A glutamine on one helix of the target, a Tsi6 domain-containing protein from Cellvibrionaceae, meets two tyrosines, a leucine and a proline of the starting nanobody. Every structure and change in binding here comes from computer prediction, with nothing measured at the bench.

Target: MNLLNVERAALQAIDKFTNQKIINTNDPSIQSILAQLNFIASCAKQGKNPRSSLPEGKSFTYGIISSREFASPDELELKKYLIEVDKELYPEAYKS

Starting nanobody: QVQLVETGGGLVQPGGSLRLSCAASGFTFSDVIMGWARQVPGKGLEWVSYIFTTGTTNYQDSVKGRFTISRDNAKSTVYLQMNSLKPEDTAVYYCATLGVDPESLTPSYSWGQGTQVTVSS

Folding the sequences together gives this model.
Amino acid sequence: MNLLNVERAALQAIDKFTNQKIINTNDPSIQSILAQLNFIASCAKQGKNPRSSLPEGKSFTYGIISSREFASPDELELKKYLIEVDKELYPEAYKS
Amino acid sequence: QVQLVETGGGLVQPGGSLRLSCAASGFTFSDVIMGWARQVPGKGLEWVSYIFTTGTTNYQDSVKGRFTISRDNAKSTVYLQMNSLKPEDTAVYYCATLGVDPESLTPSYSWGQGTQVTVSS
Repeated sequence: MNLLNVERAALQAIDKFTNQKIINTNDPSIQSILAQLNFIASCAKQGKNPRSSLPEGKSFTYGIISSREFASPDELELKKYLIEVDKELYPEAYKS
Repeated sequence: QVQLVETGGGLVQPGGSLRLSCAASGFTFSDVIMGWARQVPGKGLEWVSYIFTTGTTNYQDSVKGRFTISRDNAKSTVYLQMNSLKPEDTAVYYCATLGVDPESLTPSYSWGQGTQVTVSS
């Protein structure tokens, strides 16, 4: 895991989510994704592994939320930025 | 523990301006998304603006171009500059945090006591 790349990917995702007109900031699912991205970026900025900063046995849920709730072309475009965060957080799952 | 104290509300005429301040304590301010929400009379609570730890901002459409959120991490303070105020902006304004509960991965909120903003002729 490269924490500089984790931070960069998380900040880029935050930027894209907040600059899209389709974002409803009152939607609890969107608030969950944004809060998780901010937690990831903050951990990485401090030199901390975001995965180890969660309680034992817990994993981030932004991927599950987006897979279940994002369907429109604009939403799927936003999902690409979550995938980039996921590649940096879980590089072992993207080895190919 | 977490304390959020709003100031700067009051009575103002349409077209006027107010600046809200929120002093925060009991947490690492620079790590937390800050925001403003409002309770409009007879309606539910709605989020008005967010400011991320990066300084990136977001606004609901009805306040874009009129309201500006900012933060001063050194003073643990978040601000809302409200310009071109309209009667429909009349509400109790709450300073709030948006975090994540690491156990449930759901949103975690802390709220201030609120400050009344009244826009009336």

That glutamine is Gln31, counting sequentially along each chain rather than by an antibody scheme.

## Positions 31, 105 and 109

Which is predicted to bind more strongly, the starting nanobody or a variant with Asp31 to Arg, Leu105 to Val and Tyr109 to Ala? The starting nanobody, by far. Its Asp31 in CDR1 hydrogen-bonds to the target's Asn38, Ser42 and Gln46, while in CDR3, Leu105 rests against Gln36, Phe60 and Thr61, and Tyr109 bonds to Gln31. The variant cannot be placed reliably, and no single swap can be blamed.

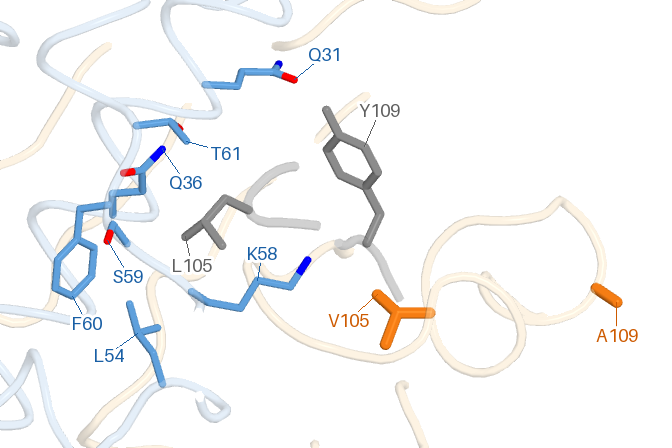
Leu105 to Val and Tyr109 to Ala overlaid on the earlier pose near Gln31 and Thr61, with old side chains gray, new ones orange and target residues blue. Here and below, any dashes link polar atoms that lie close in one sampled model; the description keeps to bonds found in a majority of the models.

## Position 31

Would Asp31 to Glu alone make predicted binding worse or better? Neither. Glutamate keeps the charge but only grazes the target's Asn38, Ser42 and Gln46, so aspartate's hydrogen bonds seem dispensable.

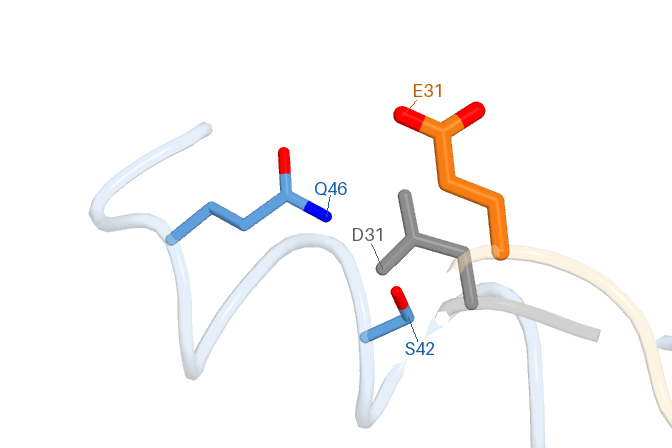
Asp31 to Glu beside the target's Ser42 and Gln46.

## Position 98

Does Leu98 to Gln weaken or strengthen the modelled association? It weakens it greatly. This CDR3 leucine lies against the target's Gln31 and Ala35, and the variant has no dependable pose. A polar amide probably suits that close packing poorly.

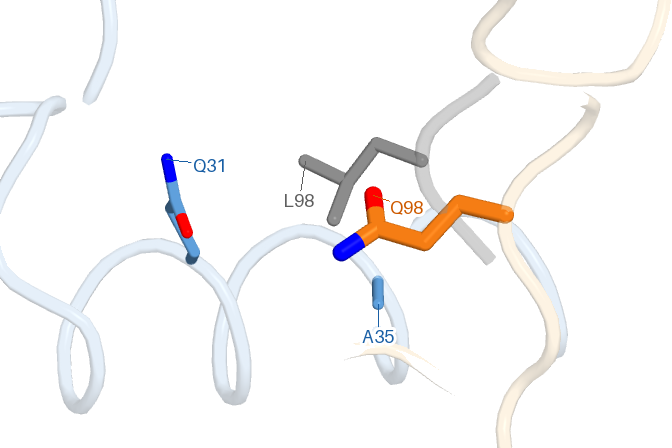
Leu98 to Gln beside the target's Gln31 and Ala35.

## Position 50

Does Tyr50 to Thr give better predicted affinity than the running best? No, far poorer. This CDR2 tyrosine leans on the target's Thr25 and hydrogen-bonds to its backbone and to Gln31. The variant's placement is uncertain, but threonine is probably too short to bridge them.

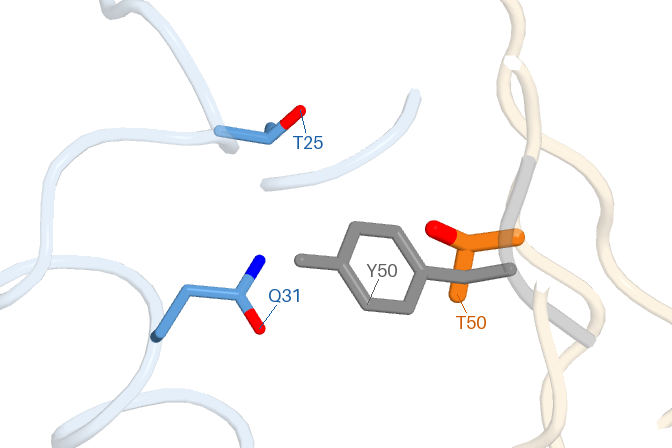
Tyr50 to Thr with the target's Thr25 and Gln31.

## Position 105

Suppose Leu105 to Val is introduced alone: what happens to predicted binding? It weakens. Leucine bonds through its backbone to the target's Ser32 and reaches Phe60 and Thr61. Shorter valine may fall short of them, though its pose is too uncertain to tell.

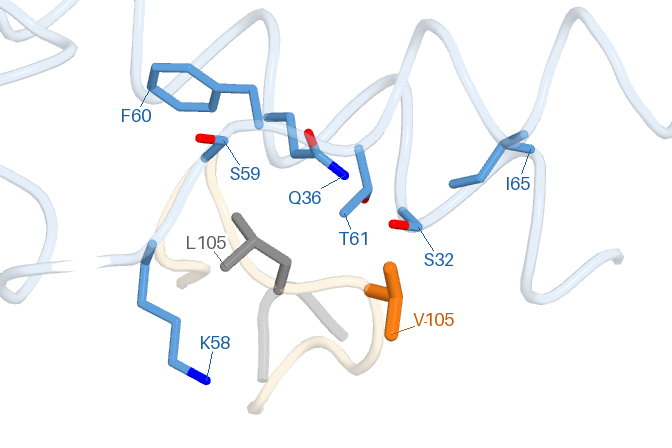
Leu105 to Val overlaid on the earlier pose near the target's Ser32, Phe60 and Thr61.

## Position 54

With Thr54 to Leu, would the modelled binder hold on more firmly? Yes. In CDR2, threonine packs only against the target's Leu11, whereas leucine also reaches Ala41 and Lys45, and the binder's Ile33 gains contact with Leu34. The larger hydrophobic side chain appears to cover this patch better. The swap is kept.

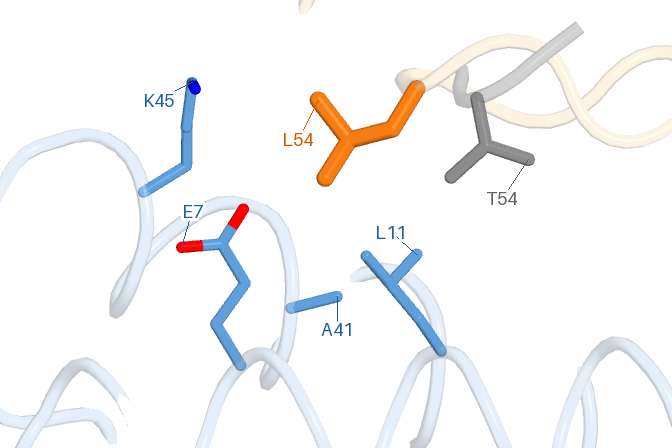
Thr54 to Leu among the target's Glu7, Leu11, Ala41 and Lys45.

## Position 58

Rank Asn58 to Ser against the running best: which is predicted to bind more strongly? The variant, so the swap stays. This CDR2 asparagine hydrogen-bonds to the target's Thr25 and the backbone of Thr18, while serine simply rests on Thr18. Losing bonds does not explain a gain, though a smaller residue may fit more easily.

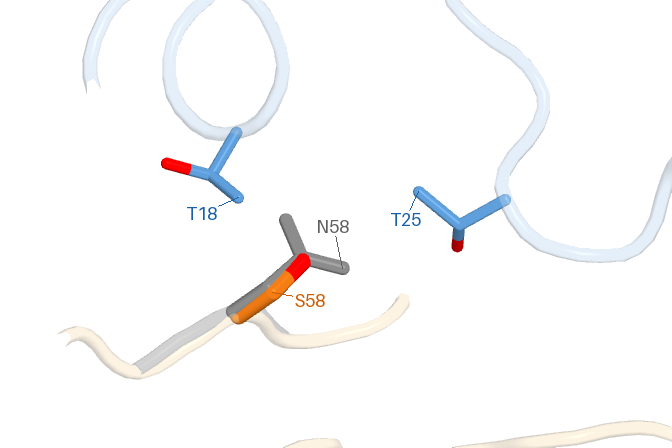
Asn58 to Ser beside the target's Thr18 and Thr25.

## Positions 32, 33 and 52

Would Val32 to Gln, Ile33 to Thr and Phe52 to Met together make predicted binding worse or better? Much worse. In CDR1, Val32 only brushes the target's Asn38, but Ile33 sits on it and on Leu34. Phe52 in CDR2 covers both, plus Ile14 and Thr18. The variant has no trustworthy pose; lost hydrophobic packing is plausible, but the swaps cannot be separated.

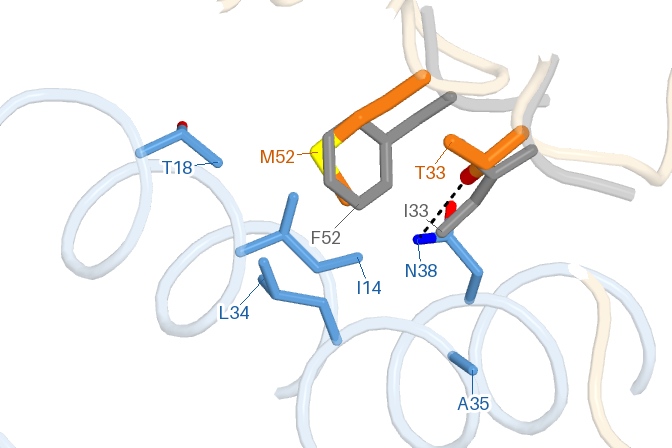
Phe52 to Met and Ile33 to Thr near the target's Ile14, Leu34 and Asn38.

## Position 106

Does Thr106 to Gly weaken or strengthen the modelled association? It strengthens it, and is carried forward. This CDR3 threonine has no lasting contact, and glycine just skims the target's Ser32. The effect may be indirect: the binder's Asp61 gains a salt bridge to the target's Lys21, and its Thr53 shifts its packing from Asn38 to Ser42.

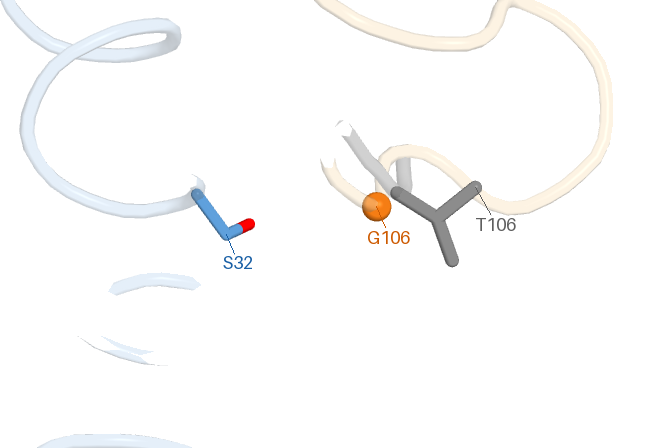
Thr106 to Gly beside the target's Ser32.

## Position 56

Does Thr56 to Ile improve predicted affinity? No, it is about equal, and threonine stays. Isoleucine extends this CDR2 contact from the target's Ile14 to Leu11 and Asp15, but touching more surface brings no evident gain.

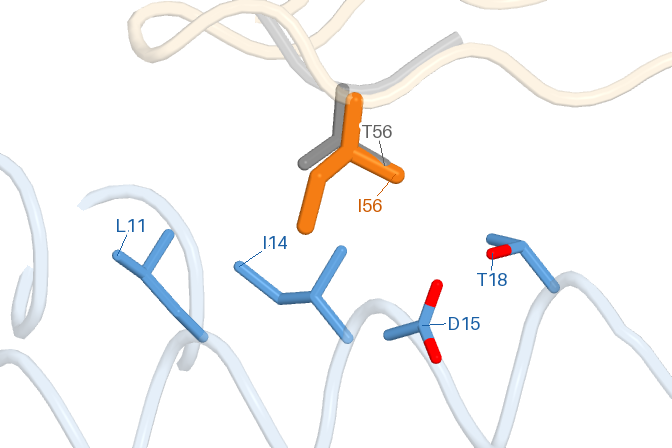
Thr56 to Ile near the target's Leu11, Ile14 and Asp15.

## Position 105 with methionine

Suppose Leu105 becomes Met: what happens to predicted binding? Little changes, and leucine remains. Methionine keeps contact with the target's Leu54 and Lys58, trades Ser59 and Thr61 for Phe60, and loses backbone bonds to Ser32 and Gln36. Given valine's result, hydrophobic reach seems to matter more than exact shape.

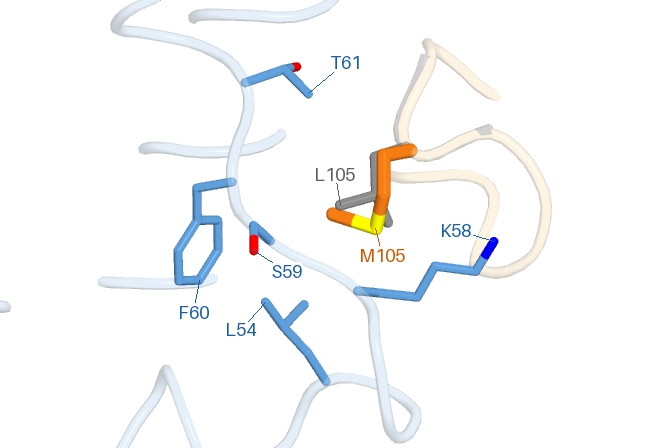
Leu105 to Met beside the target's Leu54, Lys58 and Phe60.

## Position 109

With Tyr109 to Asp, would the modelled binder hold on more firmly? No, far less firmly. Tyrosine both presses against the target's Gln31 and hydrogen-bonds to it. The variant has no clear pose, and short, charged aspartate probably cannot do both jobs.

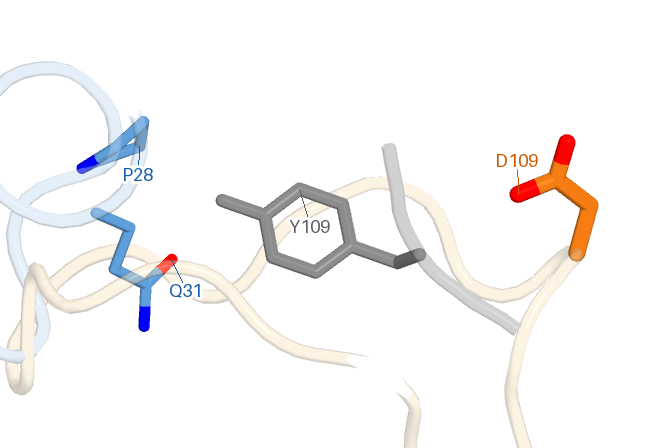
Tyr109 to Asp overlaid on the earlier pose near the target's Pro28 and Gln31.

## Position 53

Which is predicted to bind more strongly, Thr53 to Gln or the running best? The running best, by a wide margin. This CDR2 threonine bonds to the target's Asn38 through backbone and side chain, while glutamine makes only glancing contact with Asn38, Ala41 and Ser42. The binder's Ile33 and Leu54 lose some packing and Asp61 its salt bridge, suggesting that the extra bulk dislodges the loop.

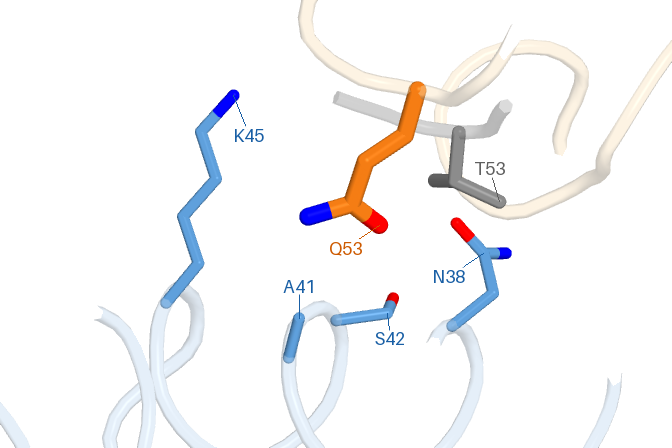
Thr53 to Gln near the target's Asn38, Ala41 and Ser42.

## Position 106 with tryptophan

Would Gly106 to Trp make predicted binding worse or better? Neither, so glycine stays. Both merely graze the target's Ser32, though the binder's Leu105 trades Leu54 and Ser59 for Phe60. The earlier gain may therefore owe more to removing threonine than to glycine's smallness.

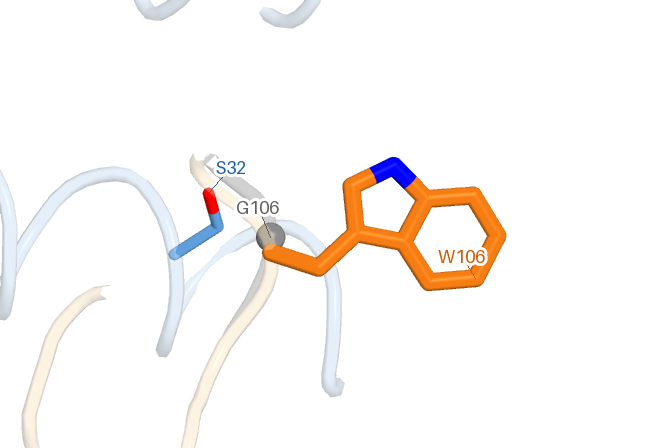
Gly106 to Trp beside the target's Ser32.

## Positions 31, 53 and 102

Do Asp31 to Glu, Thr53 to Ala and Pro102 to Leu together weaken or strengthen the modelled association? They strengthen it, and all are kept. Aspartate is by now only loosely in contact, whereas glutamate bonds to the target's Gln46 and, through its backbone, Asn38. Alanine retains just the backbone bond to Asn38. In CDR3, leucine settles onto the target's Pro55, which proline only brushed. Glu31 alone made no difference earlier, and the credit cannot be divided.

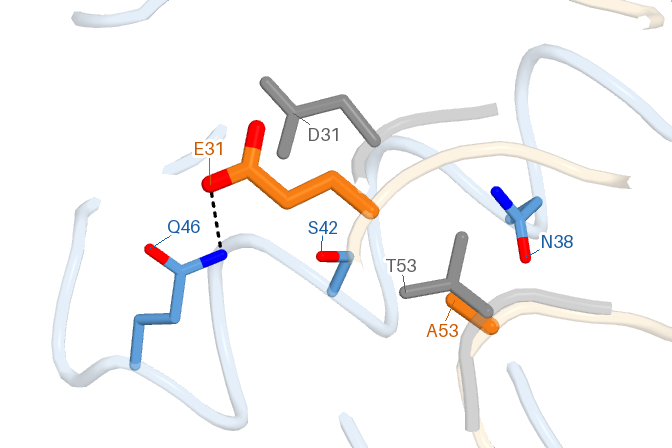
Asp31 to Glu and Thr53 to Ala with the target's Asn38, Ser42 and Gln46.

## Position 107

Does Pro107 to Gly give better predicted affinity? No, much poorer. This CDR3 proline sits against the target's Ser32, which glycine hardly reaches. Among other shifts, the binder's Tyr50 loses its bond to Gln31. The rigid ring probably helps brace the loop.

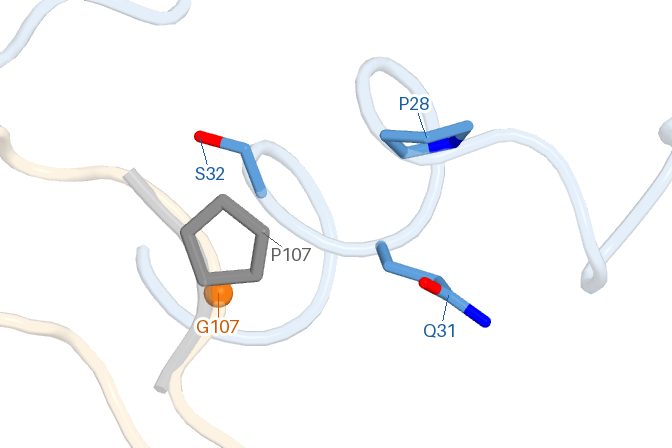
Pro107 to Gly near the target's Pro28, Gln31 and Ser32.

## Position 52

Suppose Phe52 becomes Gln: what happens to predicted binding? It falls sharply, leaving no reliable pose. The ring spans the target's Ile14, Thr18, Leu34 and Asn38, a partly hydrophobic surface that a flexible amide probably covers poorly.

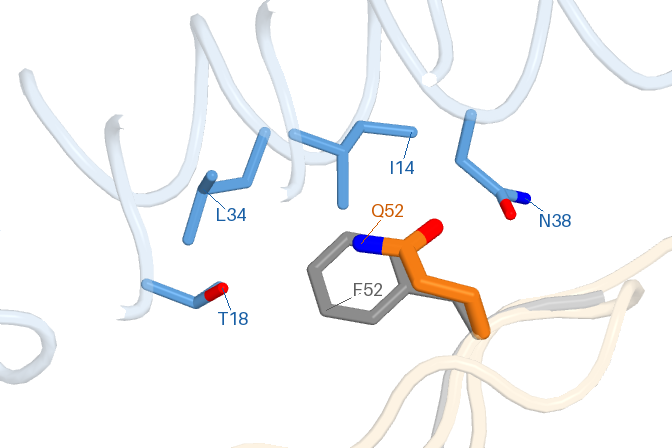
Phe52 to Gln overlaid on the earlier pose near the target's Ile14, Thr18, Leu34 and Asn38.

## What the target wants

The best design carries Glu31, Ala53, Leu54, Ser58, Leu102 and Gly106. It has a confidently modelled interface and is predicted to bind far better than the start.

Its sequence: QVQLVETGGGLVQPGGSLRLSCAASGFTFSEVIMGWARQVPGKGLEWVSYIFALGTTSYQDSVKGRFTISRDNAKSTVYLQMNSLKPEDTAVYYCATLGVDLESLGPSYSWGQGTQVTVSS

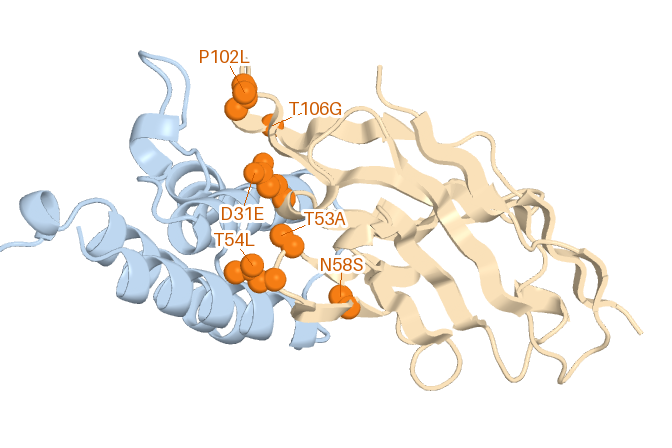
The whole final complex, target pale blue and binder pale orange, with changed side chains as orange spheres.

The predictions favor keeping the binder's Tyr50, Leu98 and Tyr109 around the target's Gln31, Phe52 over Ile14 and Leu34, and rigid Pro107 against Ser32. They also favor hydrophobic reach, with leucine at binder position 54 and leucine or methionine at 105, alongside small residues at 53 and 58. Positions 31 and 56 show some tolerance, and 106 prefers glycine or tryptophan to threonine.

They argue against glutamine at binder positions 52, 53 or 98, short replacements for the tyrosines, valine at 105 and glycine at 107. On this surface, well-fitted packing appears to count for more than the number of hydrogen bonds.